Student: The target is a fibronectin type-III domain of human receptor-type tyrosine-protein phosphatase beta: PASVSHLRGSNRNTTDSLWFNWSPASGDFDFYELILYNPNGTKKENWKDKDLTEWRFQGLVPGRKYVLWVVTHSGDLSNKVTAESRTA

The starting binder is an antibody Fv: VH: QVQLVQSGAEVKKPGSSVKVSCKASGYTFDDYEISWVRQAPGQGLEYLGIIGPFLGFTNYNEKFKGRVTITADKSTSTAYMELSSLRSEDTAVYYCARTDPGLWGSRENDFVWGQGTMVTVSS VL: DVVMTQSPLSLPVTLGQPASISCRSSQSLDKYYGYYNLYWFQQRPGQSPRRLIYKASNRASGVPDRFSGSGSGTDFTLKISRVEAEDVGVYYCMQKGENSLTFGQGTKLEIK

Where do they meet?

Tutor: Mostly on the target's strands, where aromatic F31, Y37, W47 and W69 lie among charged E33, K43, K44, E45 and K80. HC and LC mark the binder's heavy and light chains, each numbered sequentially. All structures and outcomes here are computed predictions, not measurements.

Student: The first trial is HC T58->A, in CDR-H2. What happens?

Tutor: The threonine only grazes target G41 and T42. With alanine the design ranks higher, so the edit is carried forward. Alanine merely brushes target N40 and G41, and the contacts do not explain the gain.

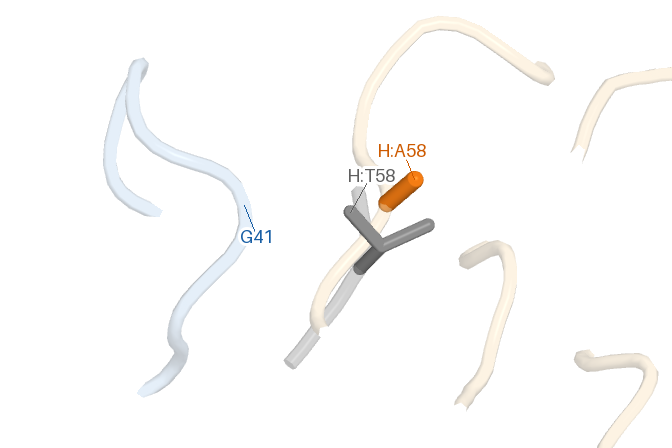
HC T58->A beside target G41, with the old side chain gray, the new one orange and the target blue. Throughout, dashed lines are the polar contacts of just the one model drawn; the text counts only contacts that most of the models share.

Student: What about HC G52->L, in the same loop?

Tutor: The glycine makes faint contact with target Y37. The ranking is about level, and glycine stays. Leucine does pack against Y37, so the cost of fitting in a side chain may cancel the benefit of covering the ring.

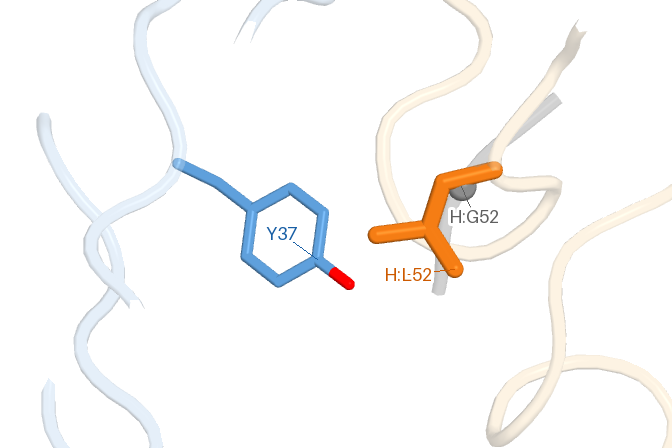
HC G52->L beside target Y37.

Student: And HC L103->N, in CDR-H3?

Tutor: The leucine's backbone hydrogen-bonds to target E33. The calculation has no clear preference, so leucine remains. Asparagine bonds to target E45 instead, while HC W104 gains packing against target E33 and H73. This looks like an even trade of polar contacts.

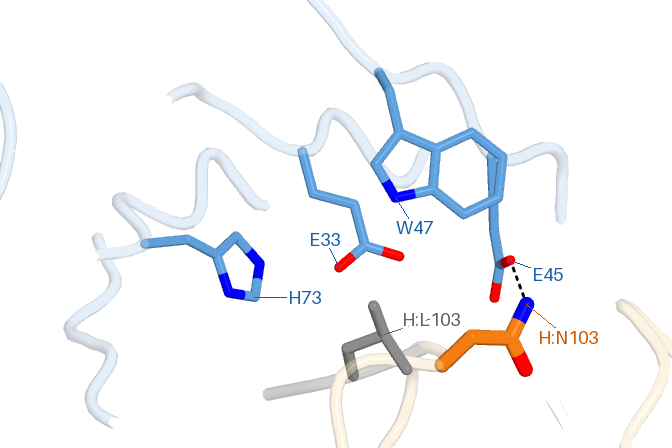
HC L103->N among target E33, E45, W47 and H73.

Student: What does a larger ring do in CDR-H2, with HC F57->W?

Tutor: The phenylalanine rests against target Y37, P39 and G41. Tryptophan ranks about the same and is not kept. It holds Y37 and P39 and exchanges G41 for target N38. Despite added contacts elsewhere, the smaller ring seems sufficient for this patch.

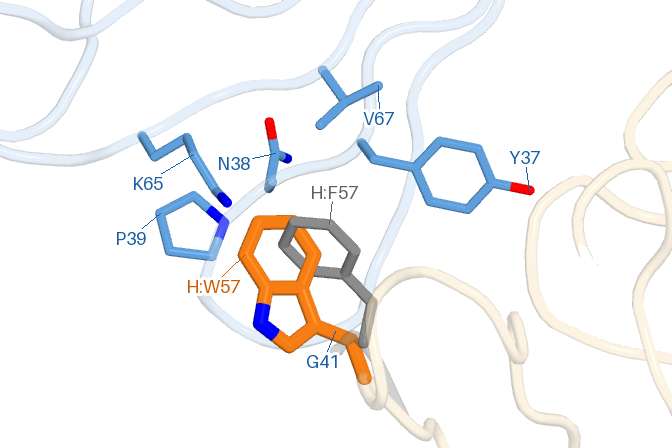
HC F57->W with target Y37, N38, P39 and G41.

Student: How does HC G102->Q fare in CDR-H3?

Tutor: The glycine lightly touches target E33, I35, K43 and E45. The ranking hardly moves, and glycine is retained. Glutamine packs against target E33 and V71 and hydrogen-bonds to target S78. Those contacts may only repay the cost of immobilizing a polar side chain and stripping away its water.

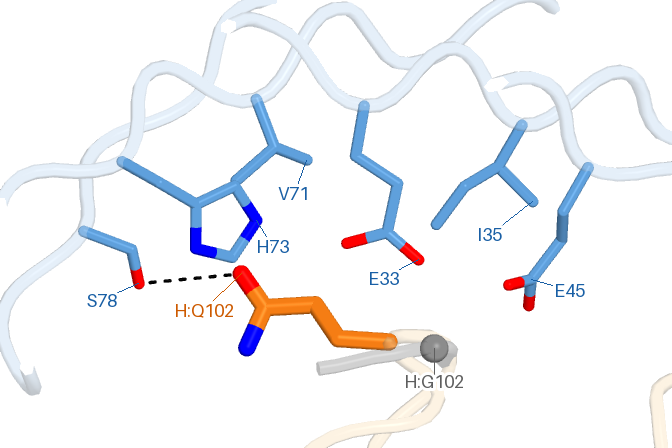
HC G102->Q with target E33, V71 and S78.

Student: HC R107->K swaps one positive residue for another in CDR-H3. What follows?

Tutor: The arginine just reaches target D76. Lysine is favored by the calculation and joins HC A58 in the best design so far. Its own contact with D76 is equally faint, but HC D100 replaces HC D31 in a salt bridge to target K80. HC D31 now packs against target W69, and HC F54 against target Y37. The benefit is probably indirect, through a shift in how the loops sit.

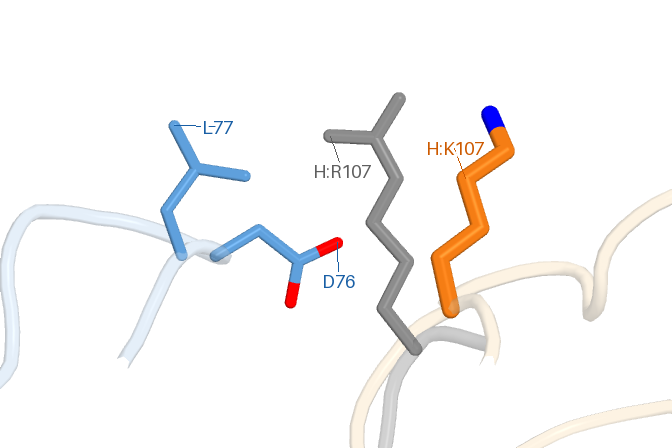
HC R107->K near target D76 and L77.

Student: With that lysine in place, what does HC G52->L do?

Tutor: Here the glycine has no lasting contact with the target. Leucine ranks lower and is dropped. It again meets target Y37, and HC L55 gains target V67, but HC F54 loses Y37. Leucine may be competing with its neighbor for the same ring.

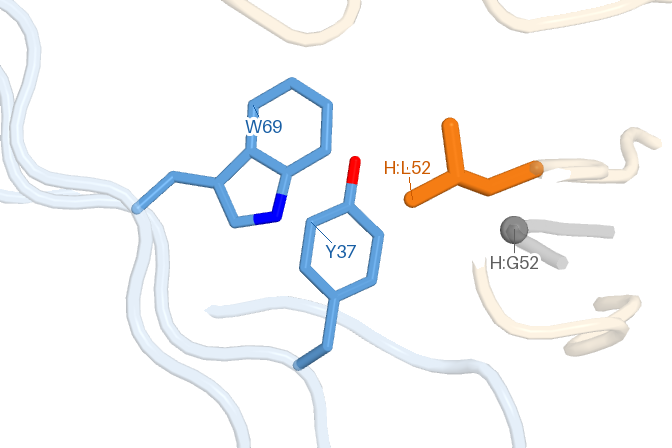
HC G52->L near target Y37 and W69.

Student: What about LC E98->K, in CDR-L3?

Tutor: The glutamate lies against target K44 and E45, forming a salt bridge with K44 and a hydrogen bond to the backbone of E45. The edit ranks far lower, so glutamate stays. Lysine loses both bonds and only skims target K43 and E45. It cannot accept a hydrogen bond as the carboxylate does, and the target's two lysines probably repel it.

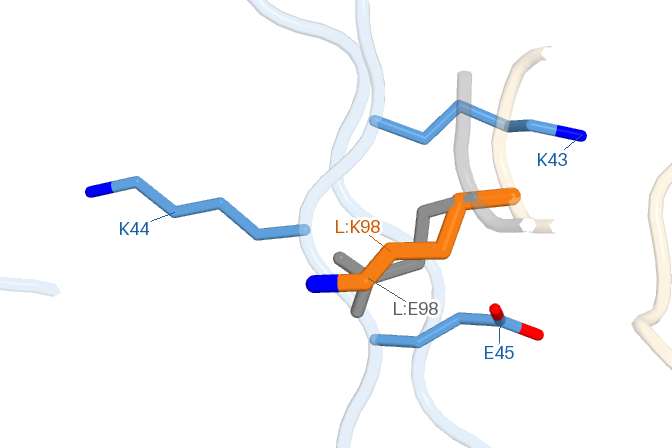
LC E98->K with target K43, K44 and E45.

Student: And HC W104->F, back in CDR-H3?

Tutor: In the best design so far, the tryptophan leans on target W47. Phenylalanine ranks higher and is carried forward. It packs against target F31, E33 and W47, while LC K31 gains target W47 and LC Y35 gains target H73. The smaller ring seems to settle better into this aromatic patch, enough to outweigh the loss of the bonds from LC Y54 and LC K55 to target D76.

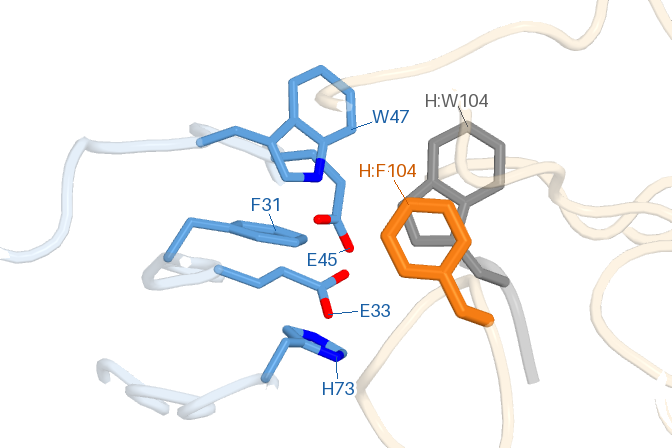
HC W104->F among target F31, E33, W47 and H73.

Student: What comes of HC F54->L, in CDR-H2?

Tutor: The phenylalanine contacts both target Y37 and W69. The calculation disfavors leucine, so the ring stays. Leucine keeps W69 and reaches target T82 but loses Y37, and HC L55 comes away from target Y37 and G41. A flat ring probably spans the two target aromatics better than a branched side chain.

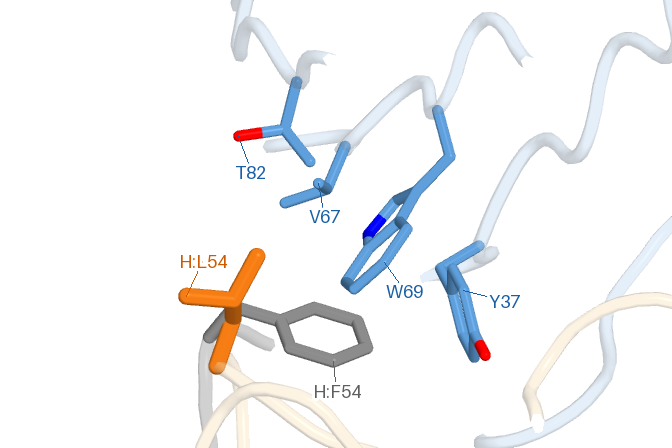
HC F54->L with target Y37, V67, W69 and T82.

Student: And next door, HC L55->A?

Tutor: The leucine covers target Y37 and G41. Alanine ranks lower and is set aside. It makes no persistent target contact, and HC F54 and HC P101 lose Y37 too, although HC P53 and HC F57 pick it up. Leucine's bulk likely both buries target surface and helps position its neighbors.

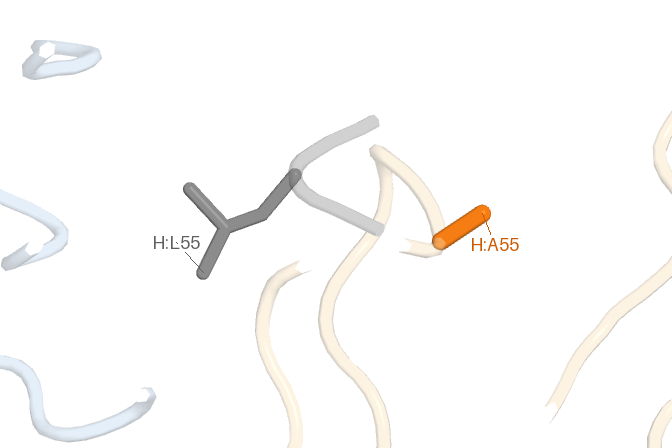
HC L55->A, with the old binder laid onto the new pose and no target residue close enough to draw.

Student: How does HC G52->L fare now that HC F104 is present?

Tutor: The glycine still has no stable target contact. The design ranks lower with leucine, so glycine remains. Leucine packs against target Y37 and W69, exactly the residues HC F54 loses. Across the backgrounds tried, this edit is neutral or unfavorable, which suggests that bulk here tends to displace useful packing.

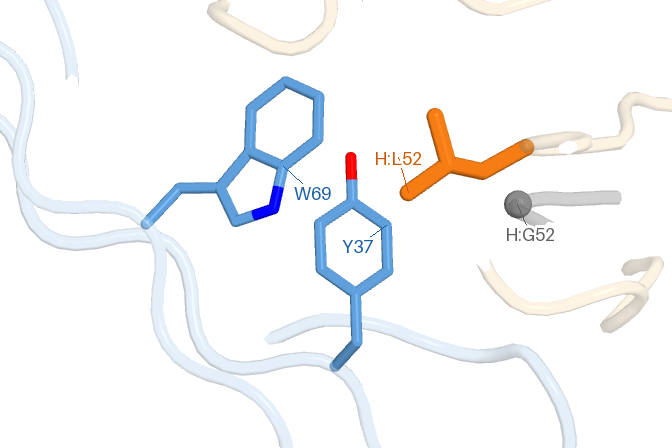
HC G52->L alongside target Y37 and W69.

Student: What happens with LC Y32->P, in CDR-L1?

Tutor: The tyrosine sits against target F31 and W47 and hydrogen-bonds to target D49. Proline is disfavored by the calculation and is not adopted. It retains only W47, and the CDR-H2 contacts shift as well. Losing the aromatic ring and its hydroxyl is the likely cause, though proline may also reshape the loop.

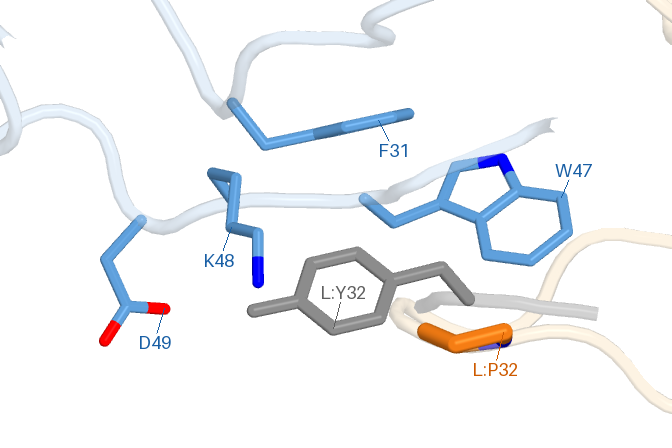
LC Y32->P with target F31, W47, K48 and D49.

Student: What about HC G102->R, in CDR-H3?

Tutor: The glycine is in marginal contact with target E33, I35 and E45. Arginine ranks lower, leaving the best design so far unchanged. Like glutamine, it reaches target E33, V71 and S78, but now HC E33 loses its hydrogen bond to target Y37 and HC L55 loses its packing there. Neither long side chain helps, and the larger one appears to disturb the surrounding interface.

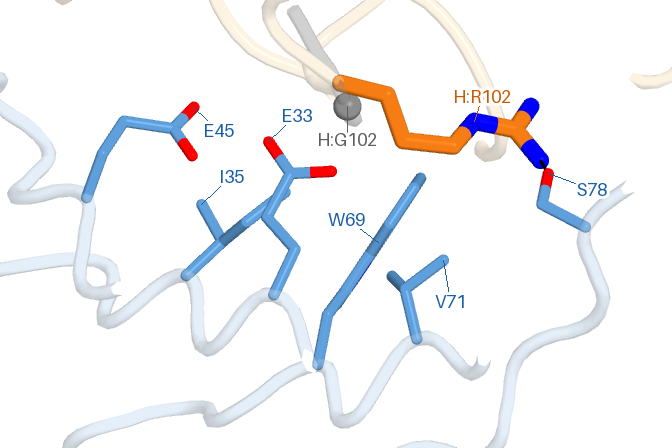
HC G102->R among target E33, V71 and S78.

Student: And the adjacent position, HC P101->R?

Tutor: The proline nestles against target Y37, W69 and K80, and its backbone hydrogen-bonds to target K43. The calculation strongly disfavors arginine, so proline stays. Arginine keeps all of these except K80, but HC D100 loses its salt bridge to that lysine and HC F54 loses W69. A bulky positive group near two target lysines, together with lost loop rigidity, could account for the large drop.

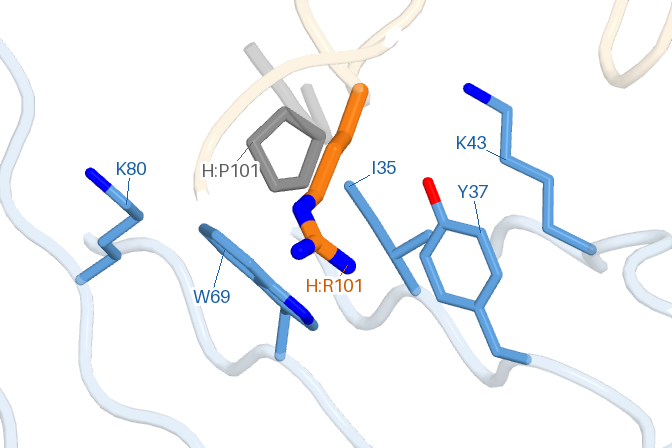
HC P101->R with target Y37, K43, W69 and K80.

Student: What does HC N59->H do in CDR-H2?

Tutor: The asparagine fits against target G41 and T42. Histidine ranks lower and is not retained. It keeps only T42, while HC L55 loses target Y37 and G41. The ring may fit this stretch less snugly than the compact amide.

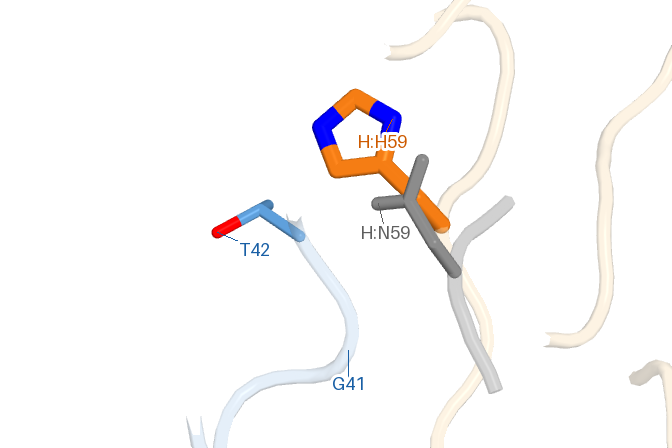
HC N59->H beside target G41 and T42.

Student: How about HC P101->A, in CDR-H3?

Tutor: As before, the proline touches target Y37, W69 and K80, with a backbone bond to target K43. With alanine the design ranks lower, so proline is kept. Only the W69 contact survives at this position. Since a small neutral replacement also loses ground, proline's shape and backbone restraint probably matter in themselves, with arginine's bulk or charge adding a further penalty.

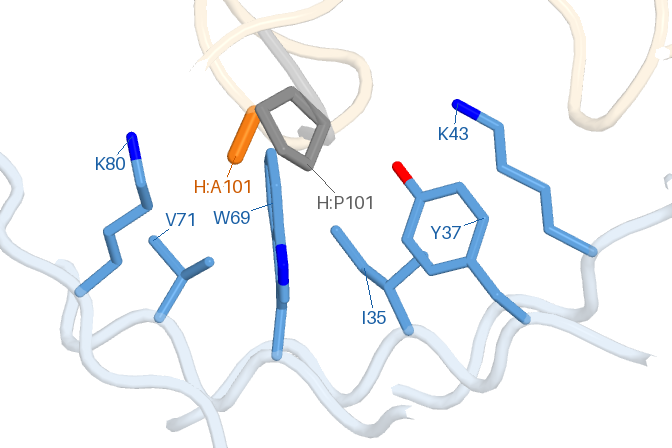
HC P101->A with target Y37, K43, W69 and K80.

Student: Which design is best overall?

Tutor: The one carrying HC T58->A, HC R107->K and HC W104->F. It ranks far higher than the start, though confidence in its predicted interface is only moderate. Its sequence is: VH: QVQLVQSGAEVKKPGSSVKVSCKASGYTFDDYEISWVRQAPGQGLEYLGIIGPFLGFANYNEKFKGRVTITADKSTSTAYMELSSLRSEDTAVYYCARTDPGLFGSKENDFVWGQGTMVTVSS VL: DVVMTQSPLSLPVTLGQPASISCRSSQSLDKYYGYYNLYWFQQRPGQSPRRLIYKASNRASGVPDRFSGSGSGTDFTLKISRVEAEDVGVYYCMQKGENSLTFGQGTKLEIK

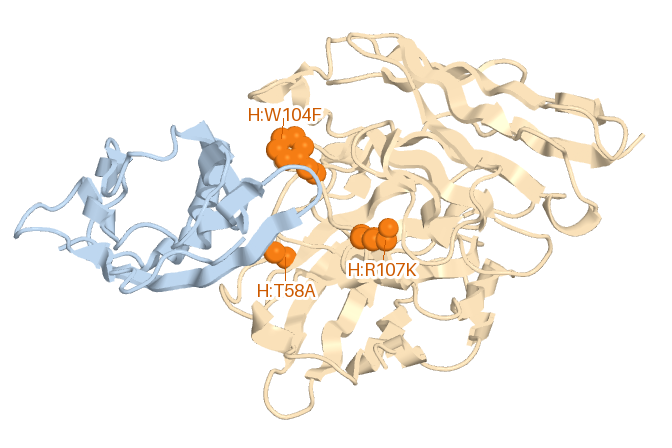
The whole final complex, with the target pale blue, the binder pale orange and the side chains that differ from the start as orange spheres.

Student: So what does this target want from a binder?

Tutor: The predictions favor well-fitted nonpolar side chains on two aromatic patches. Around target Y37 and W69, that means a ring at HC 54, leucine's bulk at HC 55 and proline at HC 101. Around target F31 and W47, it means tyrosine at LC 32 and phenylalanine over tryptophan at HC 104.

They also favor acidic residues facing the target's lysines. LC E98 with target K44 has the clearest support. HC E33 with target K43 and HC D100 with target K80 fit the pattern, although no trial edits them. Compact asparagine is preferred at HC 59, as are alanine at HC 58 and lysine at HC 107, where direct contacts explain little.

The predictions argue against positive charge at LC 98 or HC 101, and against trimming HC L55 or replacing LC Y32 with proline. They give no reward for filling the space at HC G52 or HC G102, where larger side chains gain contacts of their own but often cost their neighbors theirs.